Engineer: The target is the bacterial CRISPR-associated protein Cas2, or possibly one domain of it: MACYIVTFEVKDPAKLTSLIEGLKSYGSYCPVNASTWAIITSNTAVQIRDHLMSLIDINDRLFVVRSGAEAAWRNAYGQVHTDWLKKYL

The starting design is a 91-residue minibinder: SEEELEKKLKLAQGWIKYGYILFEEAGPLYAFRHFKKKERAAAEEAIAEGLSVEEFSDKMYDLFYEIFDEVMNAAQNGEIDDSGSDEDLWN

Where does it sit?

Analyst: Its first helix lies along the target's Pro13, Leu16, Ile20 and Lys24 and reaches Pro31 and Trp37. Its third helix meets Val10, Lys11, Ala34 and Tyr77 in the target's loops. All structures and binding effects here are computed, not measured, and may be mistaken.

Engineer: Each step alters the template, the best design so far. Might the W15R variant be expected to bind more poorly?

Analyst: Yes, much poorer binding is expected. Trp15, in the binder's first helix, rests against the target's Pro13 and Leu16. With arginine, no reliable complex emerges, probably because a flexible, charged side chain cannot replace a broad ring on that nonpolar patch.

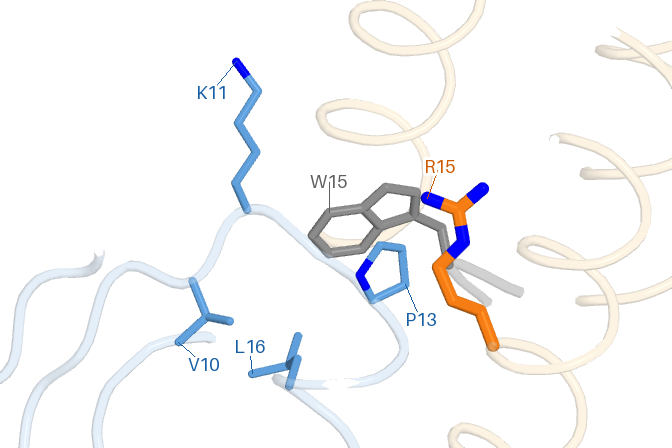
W15R near the target's Val10, Lys11, Pro13 and Leu16, with the old side chain gray, the new one orange and target residues blue. Dashes in these pictures mark polar contacts in a single prediction; the description keeps to bonds found in a majority of the models.

Engineer: After E25M+E54R+D58A+Q76G, how well does this binder bind?

Analyst: Far less well, by prediction. The binder loses its salt bridges from Glu25 to the target's Lys24 and from Asp58 to Lys11, although Met25 packs against Tyr29 and Trp37. Position 54 stays clear of the target, and Gln76 had only grazed it. The lost charge pairs are plausible causes, but neither is isolated.

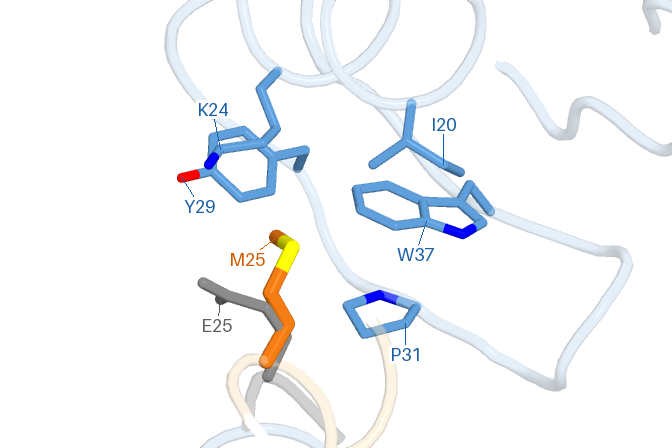
E25M with the target's Ile20, Lys24, Tyr29, Pro31 and Trp37.

Engineer: Claim: I21L+E54K+S57A+F64L and the template bind about equally. True or false?

Analyst: False; the variant is predicted to bind much worse and has no dependable placement. The binder's Ile21, Ser57 and Phe64 only brush the target, and Glu54 makes no lasting contact, so the contacts don't explain the loss.

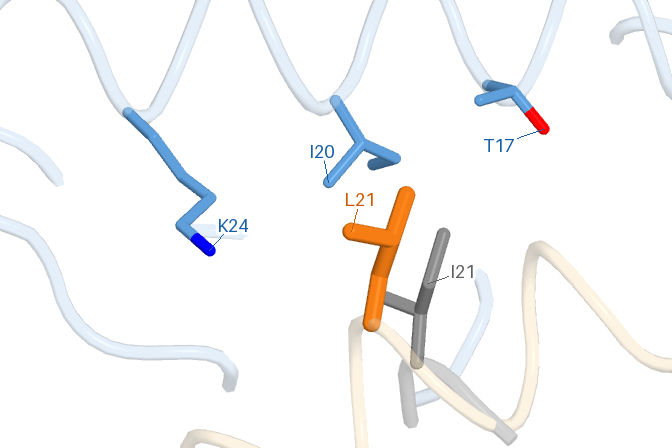
I21L with the target's Thr17, Ile20 and Lys24.

Engineer: Would E25K be expected to weaken binding?

Analyst: Yes, greatly. The binder's Glu25 pairs with the target's Lys24 and hydrogen-bonds through its backbone to His81, whereas Lys25 merely skims His81. The binder's Tyr18 and Ile21 gain contact with the target's Trp37, apparently without compensating. Replacing an attraction to Lys24 with a like charge is the likely problem.

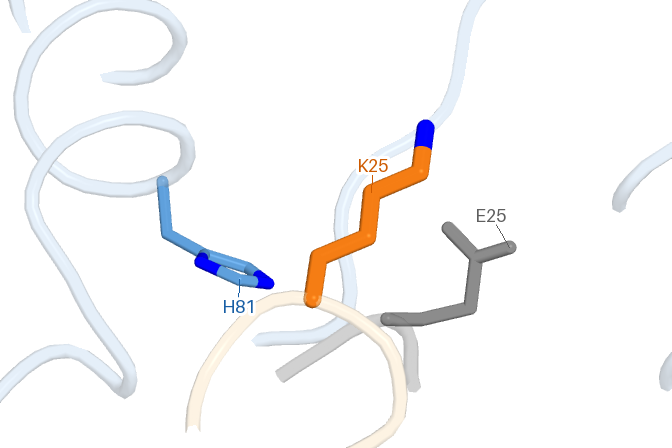
E25K with the target's His81, the old binder laid onto the new pose.

Engineer: How does the binder fare after L11G+Y18I+A26V+E54W?

Analyst: Probably far worse, with no credible binding mode. In the template, the binder's Leu11 covers the target's Pro13, Ala26 meets Pro31 and Tyr77, and Tyr18 lies on Leu16 and Ile20 while hydrogen-bonding to the Ala34 backbone. Glycine removes a side chain and tends to loosen helices, and valine may crowd position 26, but the blame can't be assigned.

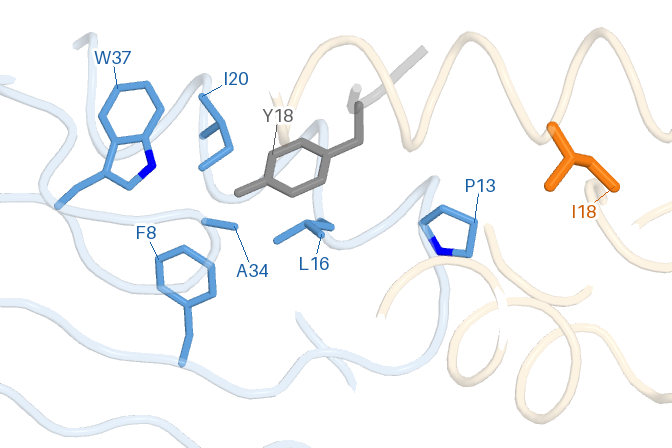
Y18I with the target's Phe8, Pro13, Leu16, Ile20, Ala34 and Trp37, the variant laid onto the earlier pose.

Engineer: True or false: Y61S leaves binding about the same?

Analyst: False; the variant is predicted to bind better and becomes the template. Tyr61, in the binder's third helix, leans on the target's Val10 and Lys11, while serine makes no steady contact. Elsewhere, the binder's Glu25 gains packing with the target's Tyr29, and Ala26 leaves Pro31. A small shift in seating may help, though the contacts don't settle why.

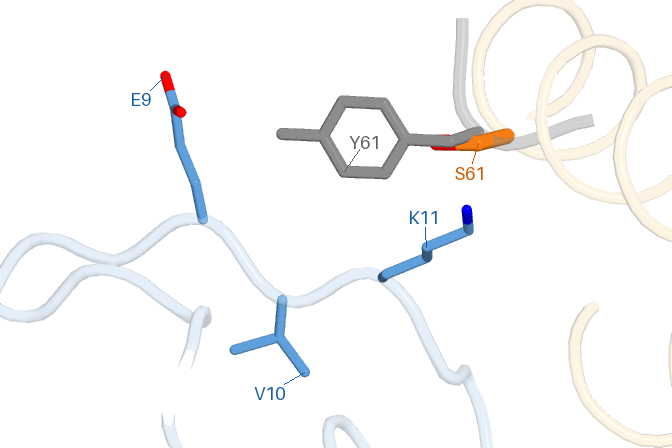
Y61S with the target's Glu9, Val10 and Lys11.

Engineer: Might E25D+S57T+D58E+Q76R bind more poorly?

Analyst: Yes, far poorer binding is expected, and the docking is uncertain. The template's Glu25 now pairs with the target's Lys24, hydrogen-bonds to Tyr29 and packs against Trp37. Aspartate keeps the charge but may lack the reach. The step also lengthens the binder's Asp58, partner of Lys11, and replaces Gln76, which hydrogen-bonds to the target's Tyr77 backbone, so the cause stays open.

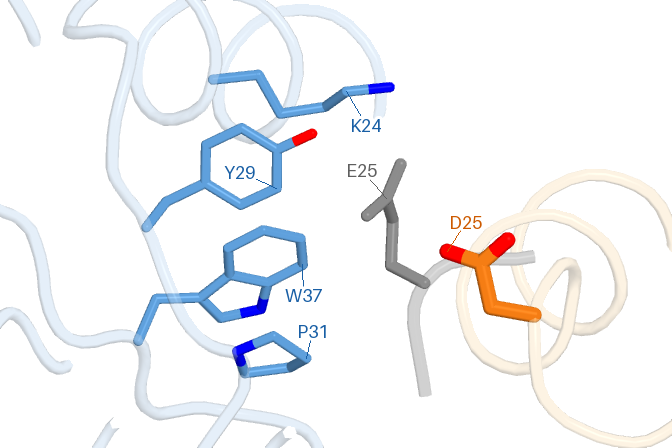
E25D with the target's Lys24, Tyr29, Pro31 and Trp37, the variant laid onto the earlier pose.

Engineer: What is binding like after L11F+Y18F+L22I+E24Q?

Analyst: Probably much weaker, with no trustworthy complex. Phenylalanine adds bulk where the binder's Leu11 meets the target's Pro13, and at 18 it lacks the hydroxyl for bonding to the Ala34 backbone. The binder's Leu22 and Glu24 were making only glancing contacts. Even conservative substitutions may add up along one helix.

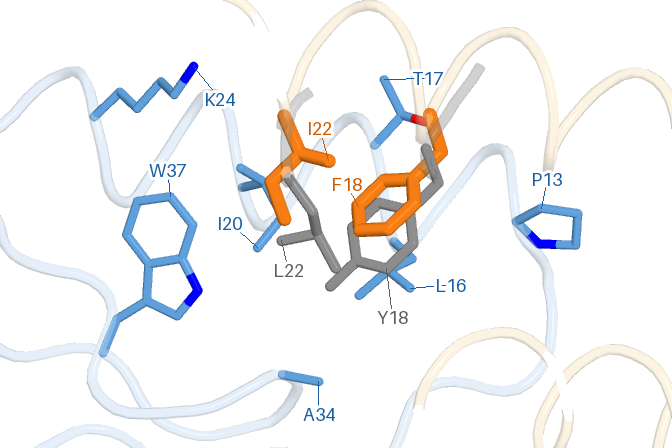
Y18F and L22I with the target's Pro13, Leu16, Thr17, Ile20, Lys24, Ala34 and Trp37.

Engineer: Claim: W15M+E25M+S57N+D58L binds about as well as the template. True or false?

Analyst: False; the prediction is far worse, without a settled pose. The binder gives up the ring that covers the target's Pro13 and Leu16, along with the acids facing Lys24 and Lys11. Methionine and leucine cannot form salt bridges, though any of these losses could matter.

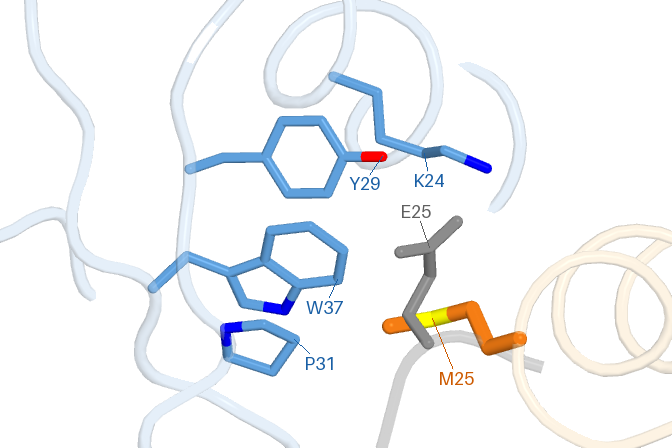
E25M with the target's Lys24, Tyr29, Pro31 and Trp37.

Engineer: Should we expect poorer binding from G14K+L22F+E24R+E25R?

Analyst: Yes, much poorer, and no convincing arrangement appears. The binder's Glu24 and Glu25, both near the target's Lys24, turn positive, so repulsion would fit the E25K result. Added bulk at 14 and 22, which only graze the target's Pro13 and Trp37 respectively, may also contribute.

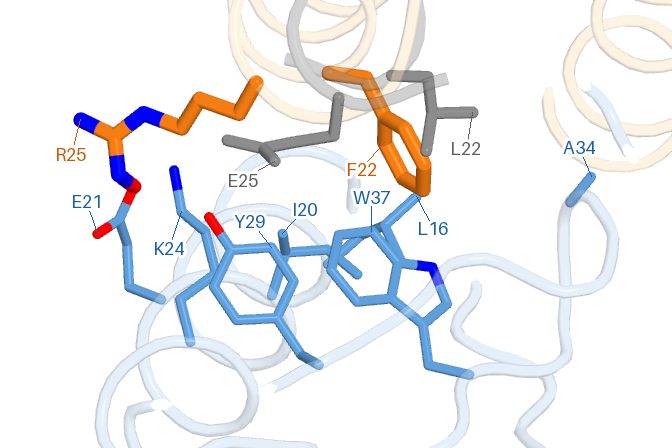
E25R and L22F with the target's Leu16, Ile20, Glu21, Lys24, Tyr29, Ala34 and Trp37.

Engineer: After E2S+G14E+Y30R+S61Y, how well does it bind?

Analyst: Probably better than before, and this becomes the template. The binder's Glu14 packs against the target's Pro13, which glycine hardly reached, and glutamate generally suits a helix better. The restored Tyr61 rests on Lys11, while positions 2 and 30 stay off the target. No substitution can take sole credit, but serine at 61 is evidently not required.

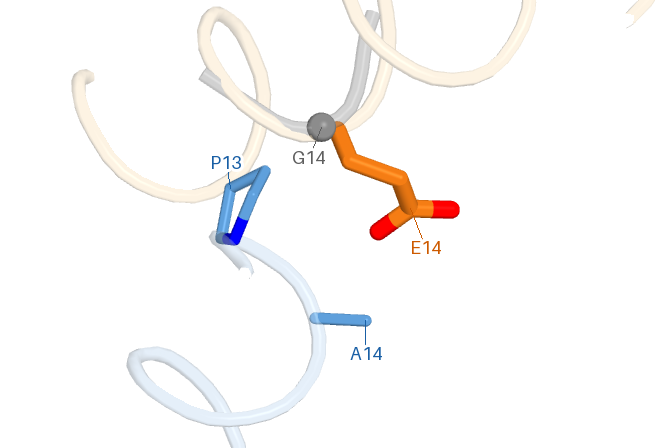
G14E with the target's Pro13 and Ala14.

Engineer: True or false: the E14D variant and the template bind about equally?

Analyst: True, about equally by prediction, so the template keeps Glu14. The shorter aspartate still packs against the target's Pro13. It also sits near the like-charged Asp12 of the target, with no clear penalty.

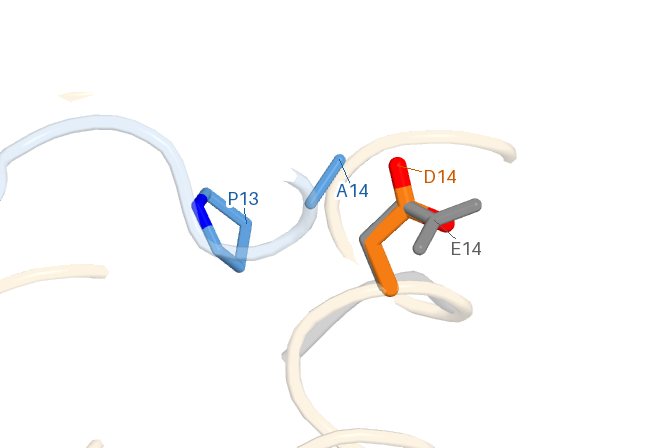
E14D with the target's Pro13 and Ala14.

Engineer: Might L11P+E14Q+Y18F+S57I be expected to bind more poorly?

Analyst: Yes, by a wide margin, with no reliable placement. The binder's Leu11 and Glu14 both sit against the target's Pro13, and Tyr18 against Leu16 and Ile20. Proline at 11 could distort the helix carrying them all, which makes it a suspect, though it isn't tested alone.

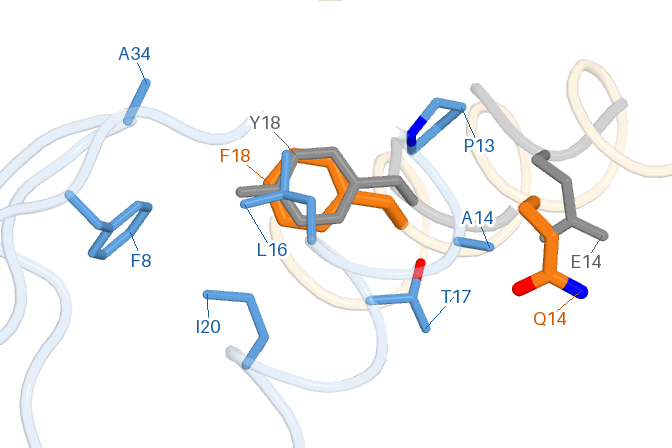
Y18F and E14Q with the target's Phe8, Pro13, Ala14, Leu16, Thr17, Ile20 and Ala34.

Engineer: How well does the binder do after S2E+Y18V+P28H+Q76M?

Analyst: Probably better, and it is the new template. The binder's Val18 packs against the target's Pro13 and Leu16, while Leu22 takes up Ile20 and Ala34, and Ile21 loses its packing on Thr17 and Ile20. In the binder's loop, His28 hydrogen-bonds to the target's Tyr77 backbone, where proline made no steady contact. Met76 lies against Asn75 and Tyr77, which glutamine only brushed. Position 2 remains out of contact. Closer seating at both patches may explain the gain, but the credit can't be divided.

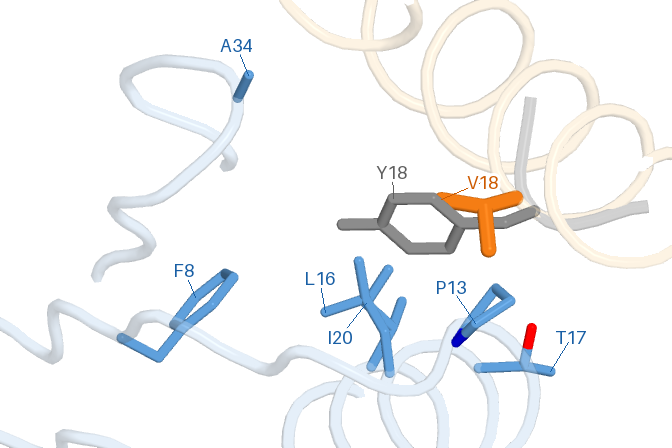
Y18V with the target's Phe8, Pro13, Leu16, Thr17, Ile20 and Ala34.

Engineer: Claim: E14W+A26Y+H28W+M76I binds about like the template. True or false?

Analyst: False; it is predicted to bind far worse, with no dependable pose. The binder's Ala26, His28 and Met76 all meet the target's Tyr77. Large rings at 26 and 28 and a branched side chain at 76 may crowd that area, while tryptophan at 14 adds bulk by the target's Pro13 and Ala14.

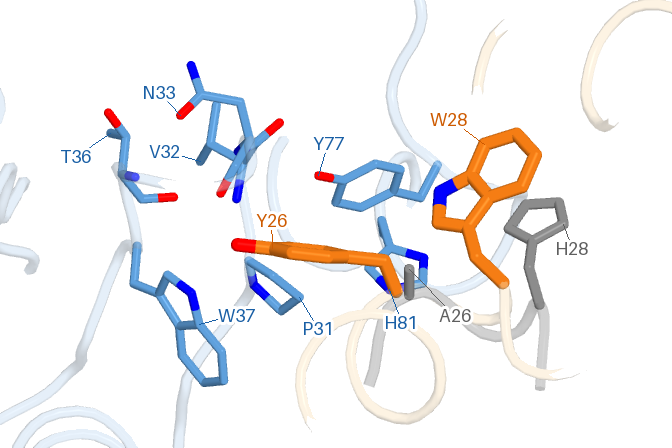
A26Y and H28W with the target's Pro31, Val32, Asn33, Thr36, Trp37, Tyr77 and His81, the variant laid onto the earlier pose.

Engineer: Would E54P be expected to bind more poorly?

Analyst: No; binding should be similar, and the template stays. Neither residue at this third-helix position holds a contact with the target. Proline often disrupts helices, but it may be tolerated here because it falls near the helix's start.

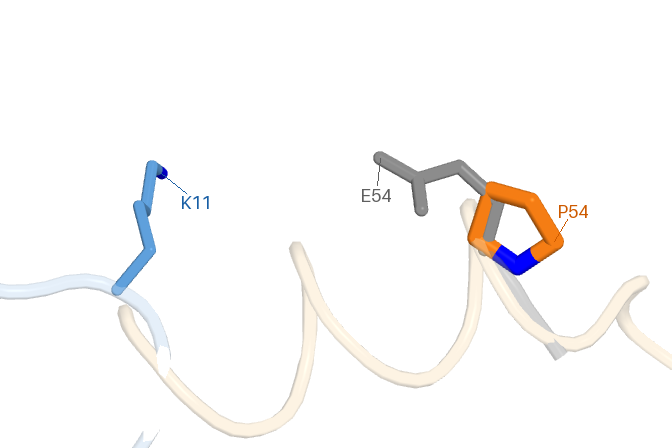
E54P with the target's Lys11.

Engineer: Which design comes out best overall?

Analyst: The one carrying G14E+Y18V+P28H+Y30R+Q76M relative to the start, with positions 2 and 61 back at their original residues. It is predicted to bind far better than the starting design, with a confidently modelled interface: SEEELEKKLKLAQEWIKVGYILFEEAGHLRAFRHFKKKERAAAEEAIAEGLSVEEFSDKMYDLFYEIFDEVMNAAMNGEIDDSGSDEDLWN

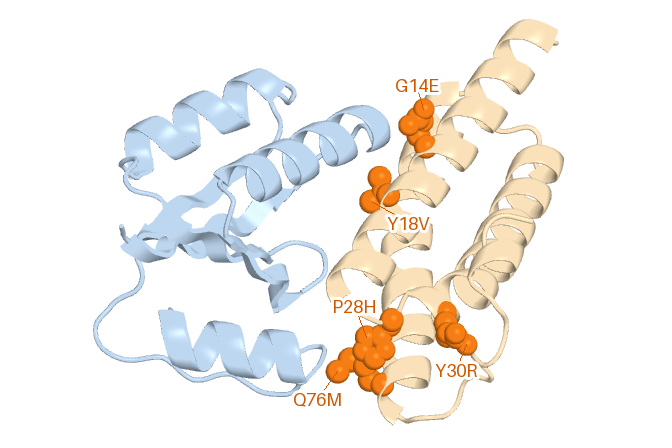
The whole final complex, with the target pale blue, the binder pale orange and side chains that differ from the start as orange spheres.

Engineer: What does this target want from a binder?

Analyst: The predictions favor nonpolar cover for the target's Pro13, Leu16 and Ile20, supplied by the binder's Leu11, Trp15, Val18 and Leu22, with either glutamate or aspartate at 14. They favor acids facing the target's lysines: Glu25 at Lys24, where it also reaches Tyr29 and Trp37, and Asp58 at Lys11. Around the target's Tyr77, the best design has a small Ala26, a hydrogen-bonding His28 and flexible Met72 and Met76, while its Tyr65 and Phe68 cover Ala34.

The clearest things to avoid are arginine at 15 and lysine at 25, each predicted to be very costly alone. Glycine or proline at 11, loss of the acid at 58 and large rings at 26 and 28 also look unfavorable, though that evidence comes only from combined substitutions.